# Changes to a nanobody against a Lacticaseibacillus bacteriocin immunity protein

The target was a bacteriocin immunity protein from Lacticaseibacillus.

Target sequence: MKRKESVLSQLPALIADPTTTGPELEILKHAEERRQKGNNEEGIAYEIRTGLQPLAIGQKLSPKVVDFLTQVASQYLGMGNRGNIIF

Starting nanobody, numbered sequentially along the chain: EVQLVESGGGLVQPGGSLRLSCAASGFIFSIFPMSWVRQAPGKGLEWVATINTLGNDTDYVDSVQGRFTISRDNAKKSLYLQMNSLRAEDTAVYYCARIDLGPGPGDYYFDKRGQGTLVTVSS

The two are predicted to dock like this:
Amino acid sequence: MKRKESVLSQLPALIADPTTTGPELEILKHAEERRQKGNNEEGIAYEIRTGLQPLAIGQKLSPKVVDFLTQVASQYLGMGNRGNIIF
Amino acid sequence: EVQLVESGGGLVQPGGSLRLSCAASGFIFSIFPMSWVRQAPGKGLEWVATINTLGNDTDYVDSVQGRFTISRDNAKKSLYLQMNSLRAEDTAVYYCARIDLGPGPGDYYFDKRGQGTLVTVSS
């Protein structure tokens, strides 16, 4: 078990932050609803990453959401299967 | 607009060291895991090393484990490969590669790479 606090515990603060944009809020609020229901945190992290990816590609993520997503990817998402990354 | 530019290659004797750099621009560097891949003369691409978004988890192909170190500096949008104890079989063009999610859970692929930097290890 990890000794670190869950990165997903930041969700309420991000949702309340005035710099978080409408498109970001839709994804973050759904993720927080799942977290409150006790859903699997890896699945929630995957939902956040894939949902925010169109905004990331367009470089439209707010700075605090970028920092959050960097941590989410580090804590919950892998680097790919070792030795099996598709070229 | 997305660019990855490798540098630091050169000619070195067996047992020597080199440090490769990769400068990233045109995308949010800190949210992507990154890799080094290489292509020896007349051979296909070989994965070398991978690093996660924060830089606190890494993995290496067996042939370089203990000799190469991948690192990143998100503030400088840069990826690095420290290569020690170089051998003739390490001769290759080295590419910086961005990793992104594939179509299914747990699937990953290299979606962008640079032009490469040549490393020649010869006595």

All structures and effects on binding described here were computational predictions rather than experimental observations.

## I51F and Y108F

The first step changed I51 in CDR2, which grazed target M79, and Y108 in CDR3, which lay against target G78, M79, G80 and I85 and paired its backbone with target I86. The variant scored far below the starting nanobody, which remained the working design. No reliable complex was modelled, leaving the cause unclear.

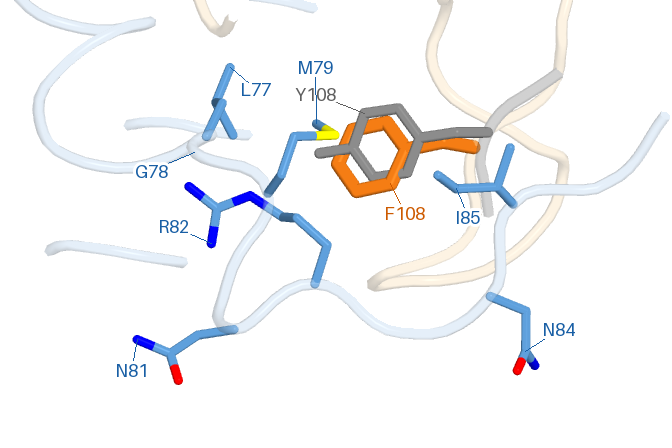
Y108F near target G78, M79 and I85, with the old side chain gray, the new one orange and target residues blue. The close-ups each come from a single predicted structure, whose polar contacts are dashed; only those that persist from model to model count as bonds in the text.

## S30I and Y108F

Y108F was next paired with a change to S30 in CDR1, whose backbone and side chain both hydrogen-bonded to target T70. The predicted effect was strongly negative, with no dependable placement of the nanobody. Isoleucine lacks serine's hydroxyl and needs more room, either of which may have mattered.

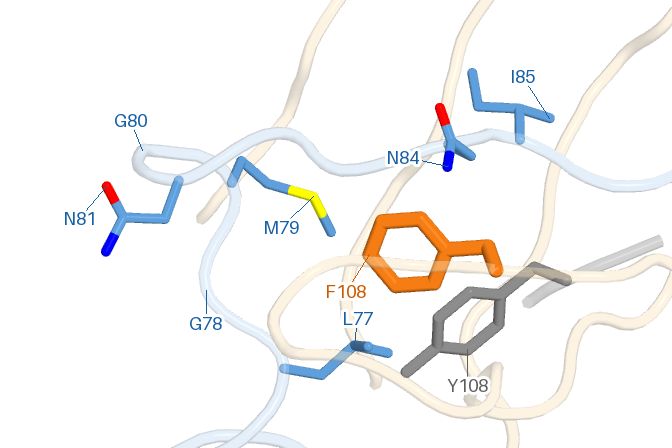
Y108F beside target G78, M79, G80 and I85.

## L54I and D100Y

L54 in CDR2 rested on target T70 and S74, while D100 in CDR3 formed a salt bridge with target R49. Replacing both was expected to reduce affinity sharply. The resulting complex was too uncertain to interpret, although isoleucine's branch near the backbone or tyrosine's large ring may have fitted poorly.

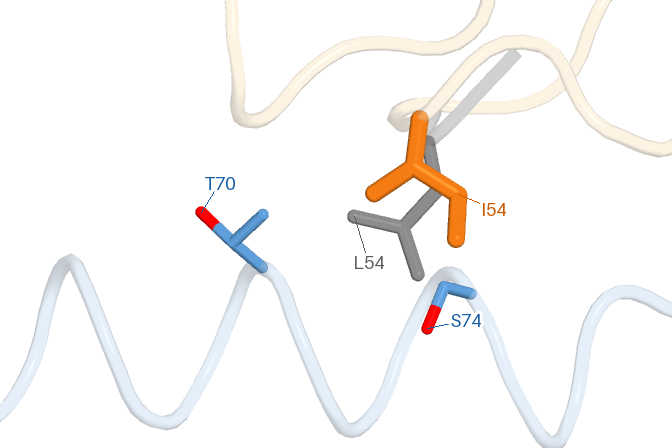
L54I beside target T70 and S74.

## S30H and N56Y

This step put rings in place of S30, the hydrogen-bonding partner of target T70, and N56, a CDR2 residue that skimmed target S74. It scored far below the working design and gave no credible binding geometry. Crowding near target T70 was a possible cause, but the tyrosine could also have been responsible.

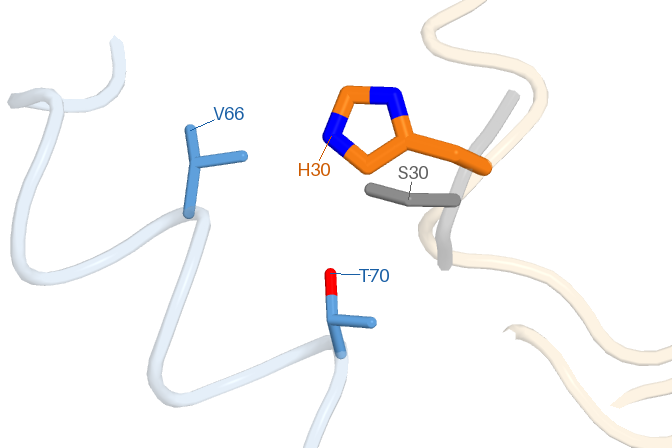
S30H near target V66 and T70.

## I31Q and T58F

I31 in CDR1 made a hydrophobic contact with target L69, and T58 in CDR2 only just reached target M79. The two changes had a large negative predicted effect. No trustworthy contacts emerged, but polar glutamine would plausibly suit the nonpolar surface of target L69 less well.

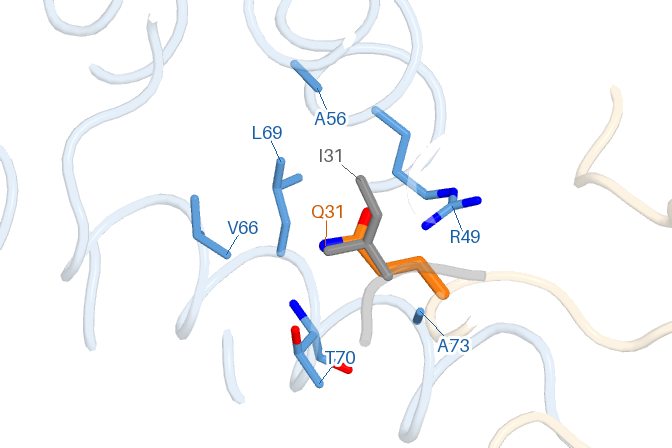
I31Q among target A56, V66, L69 and T70.

## N52R

N52 in CDR2, which sat against target M79, became arginine. This change alone was expected to reduce affinity greatly, and the starting sequence was again retained. The nanobody could not be positioned with confidence, perhaps because a long, charged side chain did not fit where the compact amide had been.

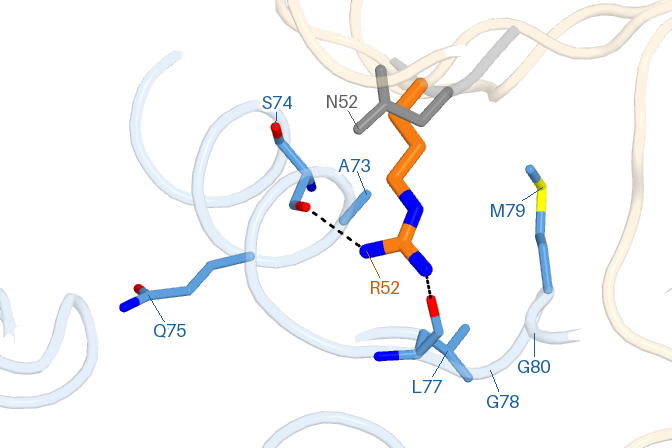
N52R near target S74, L77 and M79.

## I31V and D100L

I31, against target L69, was shortened by one carbon, and D100 exchanged its salt bridge with target R49 for a nonpolar side chain. The predicted effect was positive, and both changes entered the working design.

V31 contacted target V66 as well as L69, and L100 lay against target Q53. Elsewhere, binder F32 gained target A56 and I57, binder T50 gained target L77, and binder D57 lost target M79. Better packing along the target helices may have outweighed the lost charge pair, though this step did not separate the two contributions.

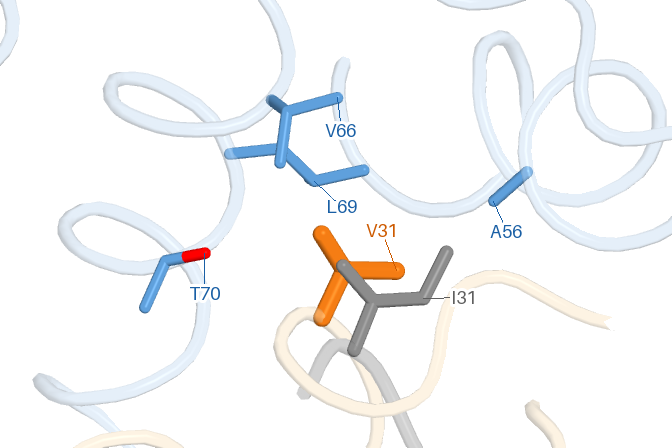
I31V among target A56, V66, L69 and T70.

## V31Y and T53Y

Tyrosines replaced V31, which touched target V66 and L69, and T53 in CDR2, which hydrogen-bonded to the target backbone at T70 and S74 and leaned on target T70 and A73. The pair scored far below the working design, without a convincing modelled complex. Both original side chains were small and close to a helix, so either ring may have been too bulky.

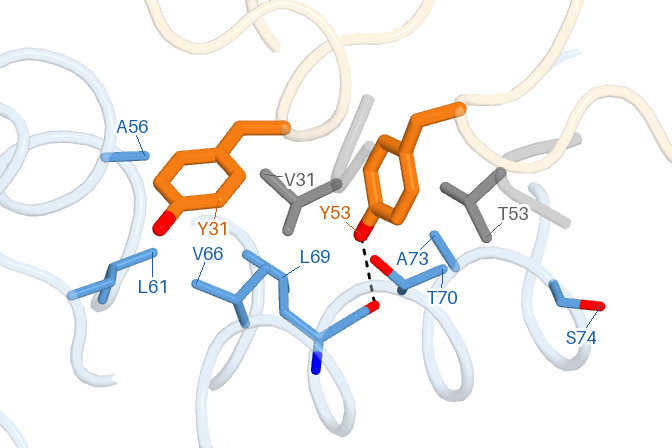
V31Y and T53Y along target V66, L69, T70, A73 and S74.

## V31L and I99D

V31, on target V66 and L69, was lengthened to leucine, while I99 in CDR3, in faint contact with target M79, became aspartate. A large reduction in affinity was expected, and the binding arrangement was unresolved. Leucine may have overfilled its site, or the new charge may have been costly to bury.

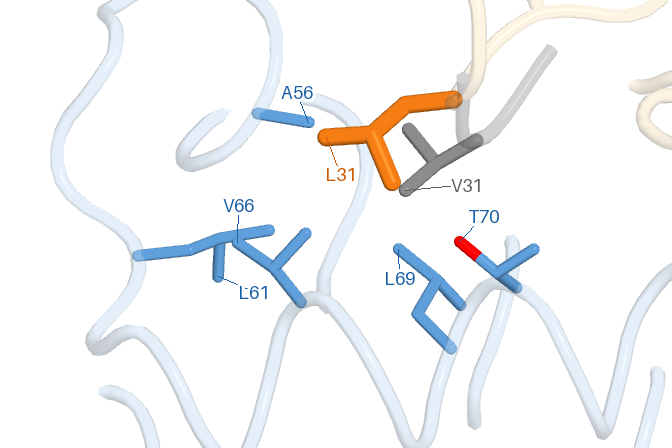
V31L near target L61, V66 and L69.

## P33E and G104R

P33 in CDR1 scarcely met target R49 and L77, and G104 in CDR3 hydrogen-bonded through its backbone to target Y46. Giving both positions charged side chains was expected to enhance affinity, and the pair was carried forward.

E33 formed a salt bridge with target R49, contacted target G78 and hydrogen-bonded to the backbone of target M79. R104 kept the backbone bond to target Y46, which binder P105 now also touched. Binder T50 and D57 lost contact with target L77, and binder N52 lost a hydrogen bond to target S74. The likeliest benefit was an acidic partner for target R49 in place of the one removed by D100L, although P33E was not tested alone.

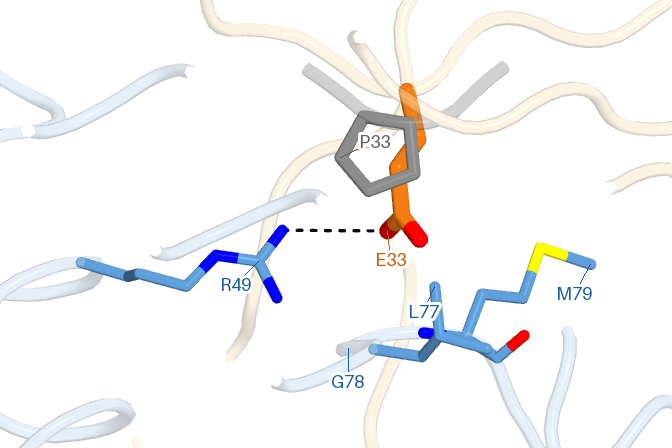
P33E beside target R49, L77, G78 and M79.

## I99V

I99, by now resting against target M79, was trimmed to valine. The variant scored above the working design and replaced it. V99 had no persistent target contact, but neighbouring L100 gained target I57, while binder I28 lost its packing and backbone bond with target A56. These contacts did not clearly explain the gain; the smaller residue may have let CDR3 settle differently.

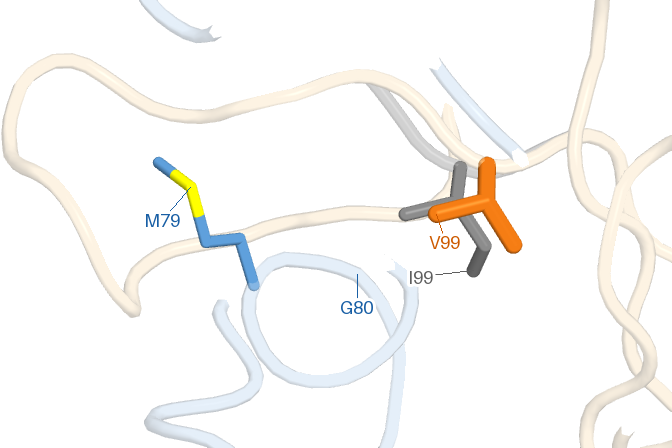
I99V near target M79 and G80.

## V31I and E33P

Two CDR1 positions reverted to their starting residues: V31, on target V66 and L69, and E33, paired with target R49. The predicted effect was strongly negative. I31 touched target A56 and L69, and P33 hardly reached target R49. Binder I28 also lost target L61, and binder Y108 lost target N81. Either the missing salt bridge or the shifted packing could have contributed.

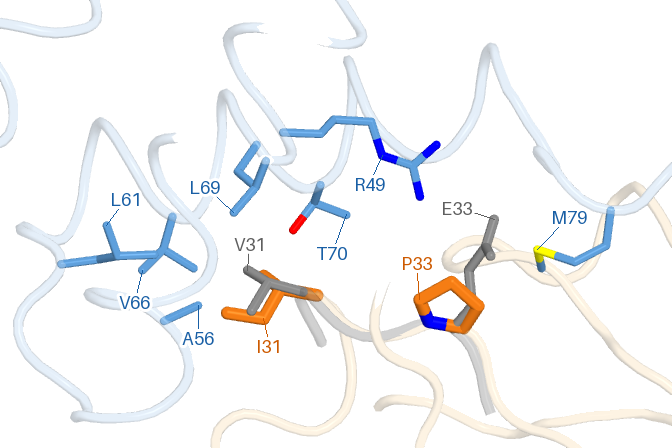
V31I and E33P with target R49, A56, V66 and L69.

## T53A

Alanine replaced T53, which hydrogen-bonded to the target backbone at T70 and S74 and contacted target T70 and A73. The change was expected to reduce affinity and was not kept. A53 retained only the packing against target T70. A new backbone bond from binder L54 to target S74 apparently did not compensate, suggesting that the threonine hydroxyl helped anchor CDR2 to the helix.

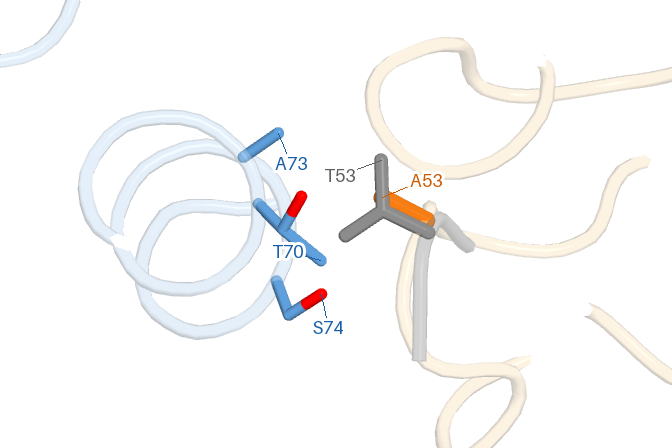
T53A beside target T70, A73 and S74.

## N56S

N56, in marginal contact with target S74, became the smaller but still polar serine. The variant scored about level with the working design and was not adopted. S56 was similarly peripheral, so neither residue seemed to contribute much to the interface.

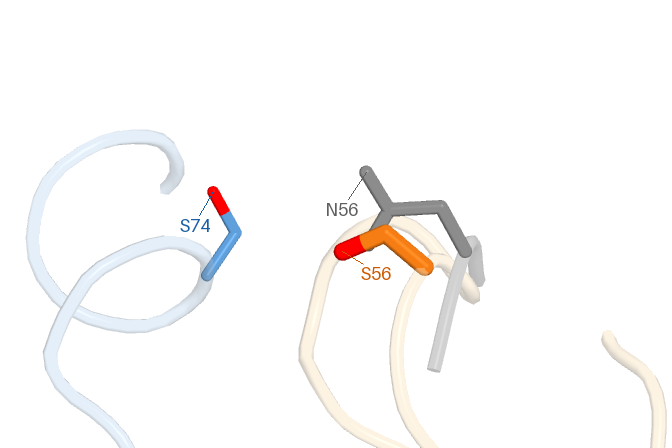
N56S near target S74.

## V31I

V31, seated on target V66 and L69, was now returned to isoleucine with E33 left intact. The result scored far below the working design. I31 contacted target A56 and V66 but not L69, and the contacts of binder I28 with target L61 and binder Y108 with target N81 disappeared again.

One extra carbon thus appeared sufficient to disturb the surrounding packing in this background. It also meant that the earlier double reversion could not establish the value of the E33 salt bridge.

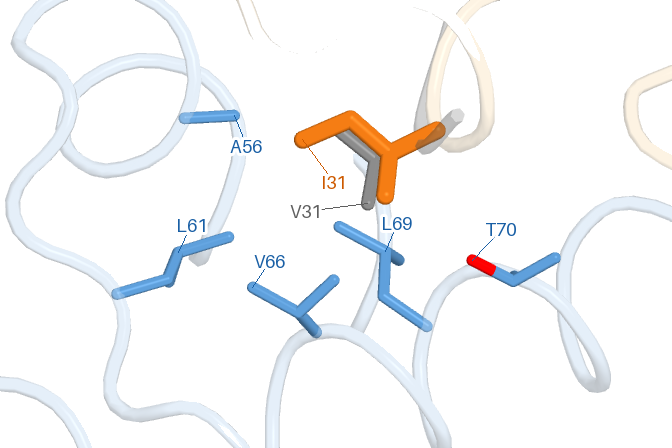
V31I among target A56, L61, V66 and L69.

## R104Q and Y108F

R104 bonded to target Y46 through its backbone, while Y108 lay on target G80 and N81 and paired its backbone with target N84 and I86. Removing the charge and the hydroxyl had an essentially neutral predicted effect, and the working design stood.

All of these backbone bonds persisted. F108 packed against target R82 and I85 instead, and binder D107 gained packing with target N84. The main chain probably mattered more than either removed group, which also made Y108F a less likely cause of the losses in the first two steps.

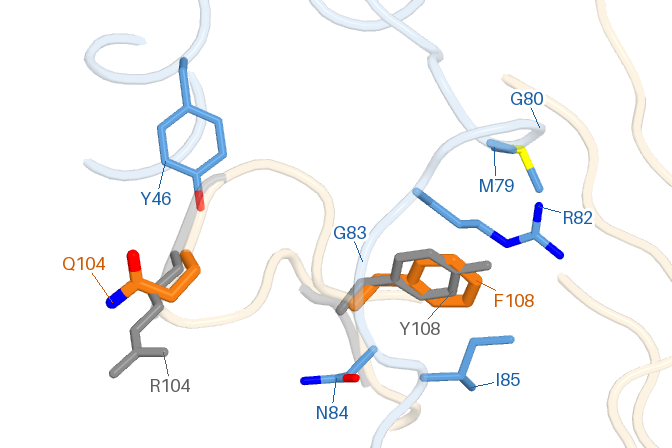
R104Q and Y108F with target Y46, G80, R82, N84 and I85.

## F32Q

F32 in CDR1, whose ring covered target A56 and I57, was changed to glutamine. This was expected to reduce affinity substantially. Q32 merely brushed target A56, and binder Y108 lost target N81. A polar amide was presumably a poor substitute on this hydrophobic patch.

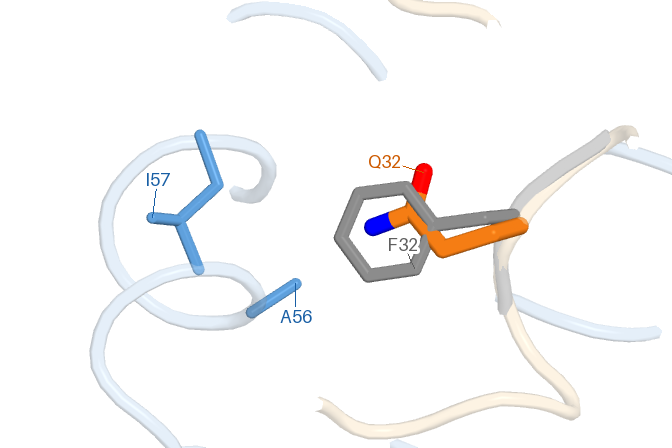
F32Q beside target A56 and I57.

## F32L

The same ring on target A56 and I57 was then replaced by leucine. Predicted affinity was little changed, and F32 was retained. L32 made only a glancing contact with target Q53, but binder F27 reached target I57 and binder I28 regained its packing and backbone bond with target A56. Binder G26 lost its bond to target Q59, and binder Y108 lost target N81. Neighbouring residues seemed able to cover the patch when position 32 stayed hydrophobic.

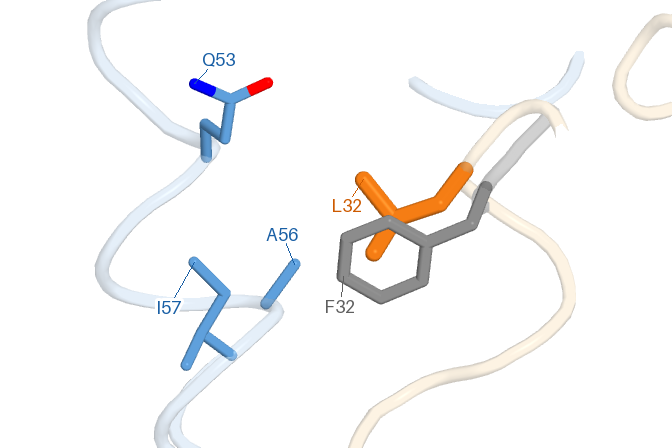
F32L near target Q53, A56 and I57.

## R104G

R104, with its backbone bond to target Y46, reverted to glycine. The variant scored roughly even with the working design, which was kept. The bond survived; binder Y108 exchanged target N81 for M79, and binder L101 lost target Y46. The arginine side chain therefore looked dispensable, pointing to P33E as the probable source of their earlier joint gain.

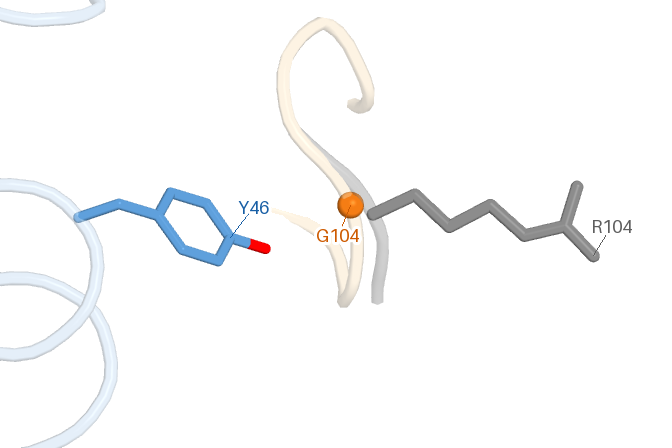
R104G beside target Y46.

## I31V, P33E, I99V, D100L and G104R together

The best design carried these five changes. It scored far above the starting nanobody, and its interface was modelled with confidence.

Final sequence: EVQLVESGGGLVQPGGSLRLSCAASGFIFSVFEMSWVRQAPGKGLEWVATINTLGNDTDYVDSVQGRFTISRDNAKKSLYLQMNSLRAEDTAVYYCARVLLGPRPGDYYFDKRGQGTLVTVSS

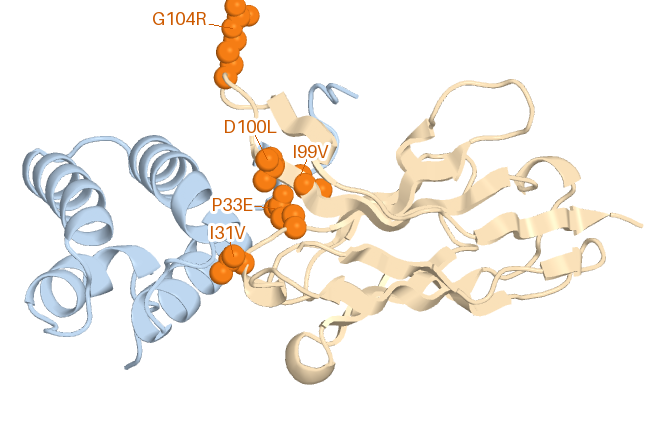
The final complex, with the target pale blue, the binder pale orange and side chains that differ from the start as orange spheres.

Along the target helices, the predictions favored closely fitted hydrophobic residues: I28 against target Q59, L61 and V66, valine at 31 against target V66 and L69, phenylalanine or leucine at 32, and L100 against target Q53 and I57, preceded by valine at 99. They also favored threonine at 53 for hydrogen bonds to the target backbone and, probably, glutamate at 33 opposite target R49.

The remaining interface relied heavily on CDR3. L101 and P105 packed against target Y46, the backbone of Y108 paired with target N84 and I86, and Y109 and F110 covered target I85 to F87. Framework V37 and L45 also met target F87, while binder D59 and D62 formed salt bridges with target R82. Most of these positions went untested, whereas 56, 104 and 108 tolerated some changes without benefit.

The predictions disfavored enlarging V31, making position 32 polar, placing arginine at 52 and trimming T53 to alanine. Larger residues at 30 also fared poorly, although they were only tried alongside other changes.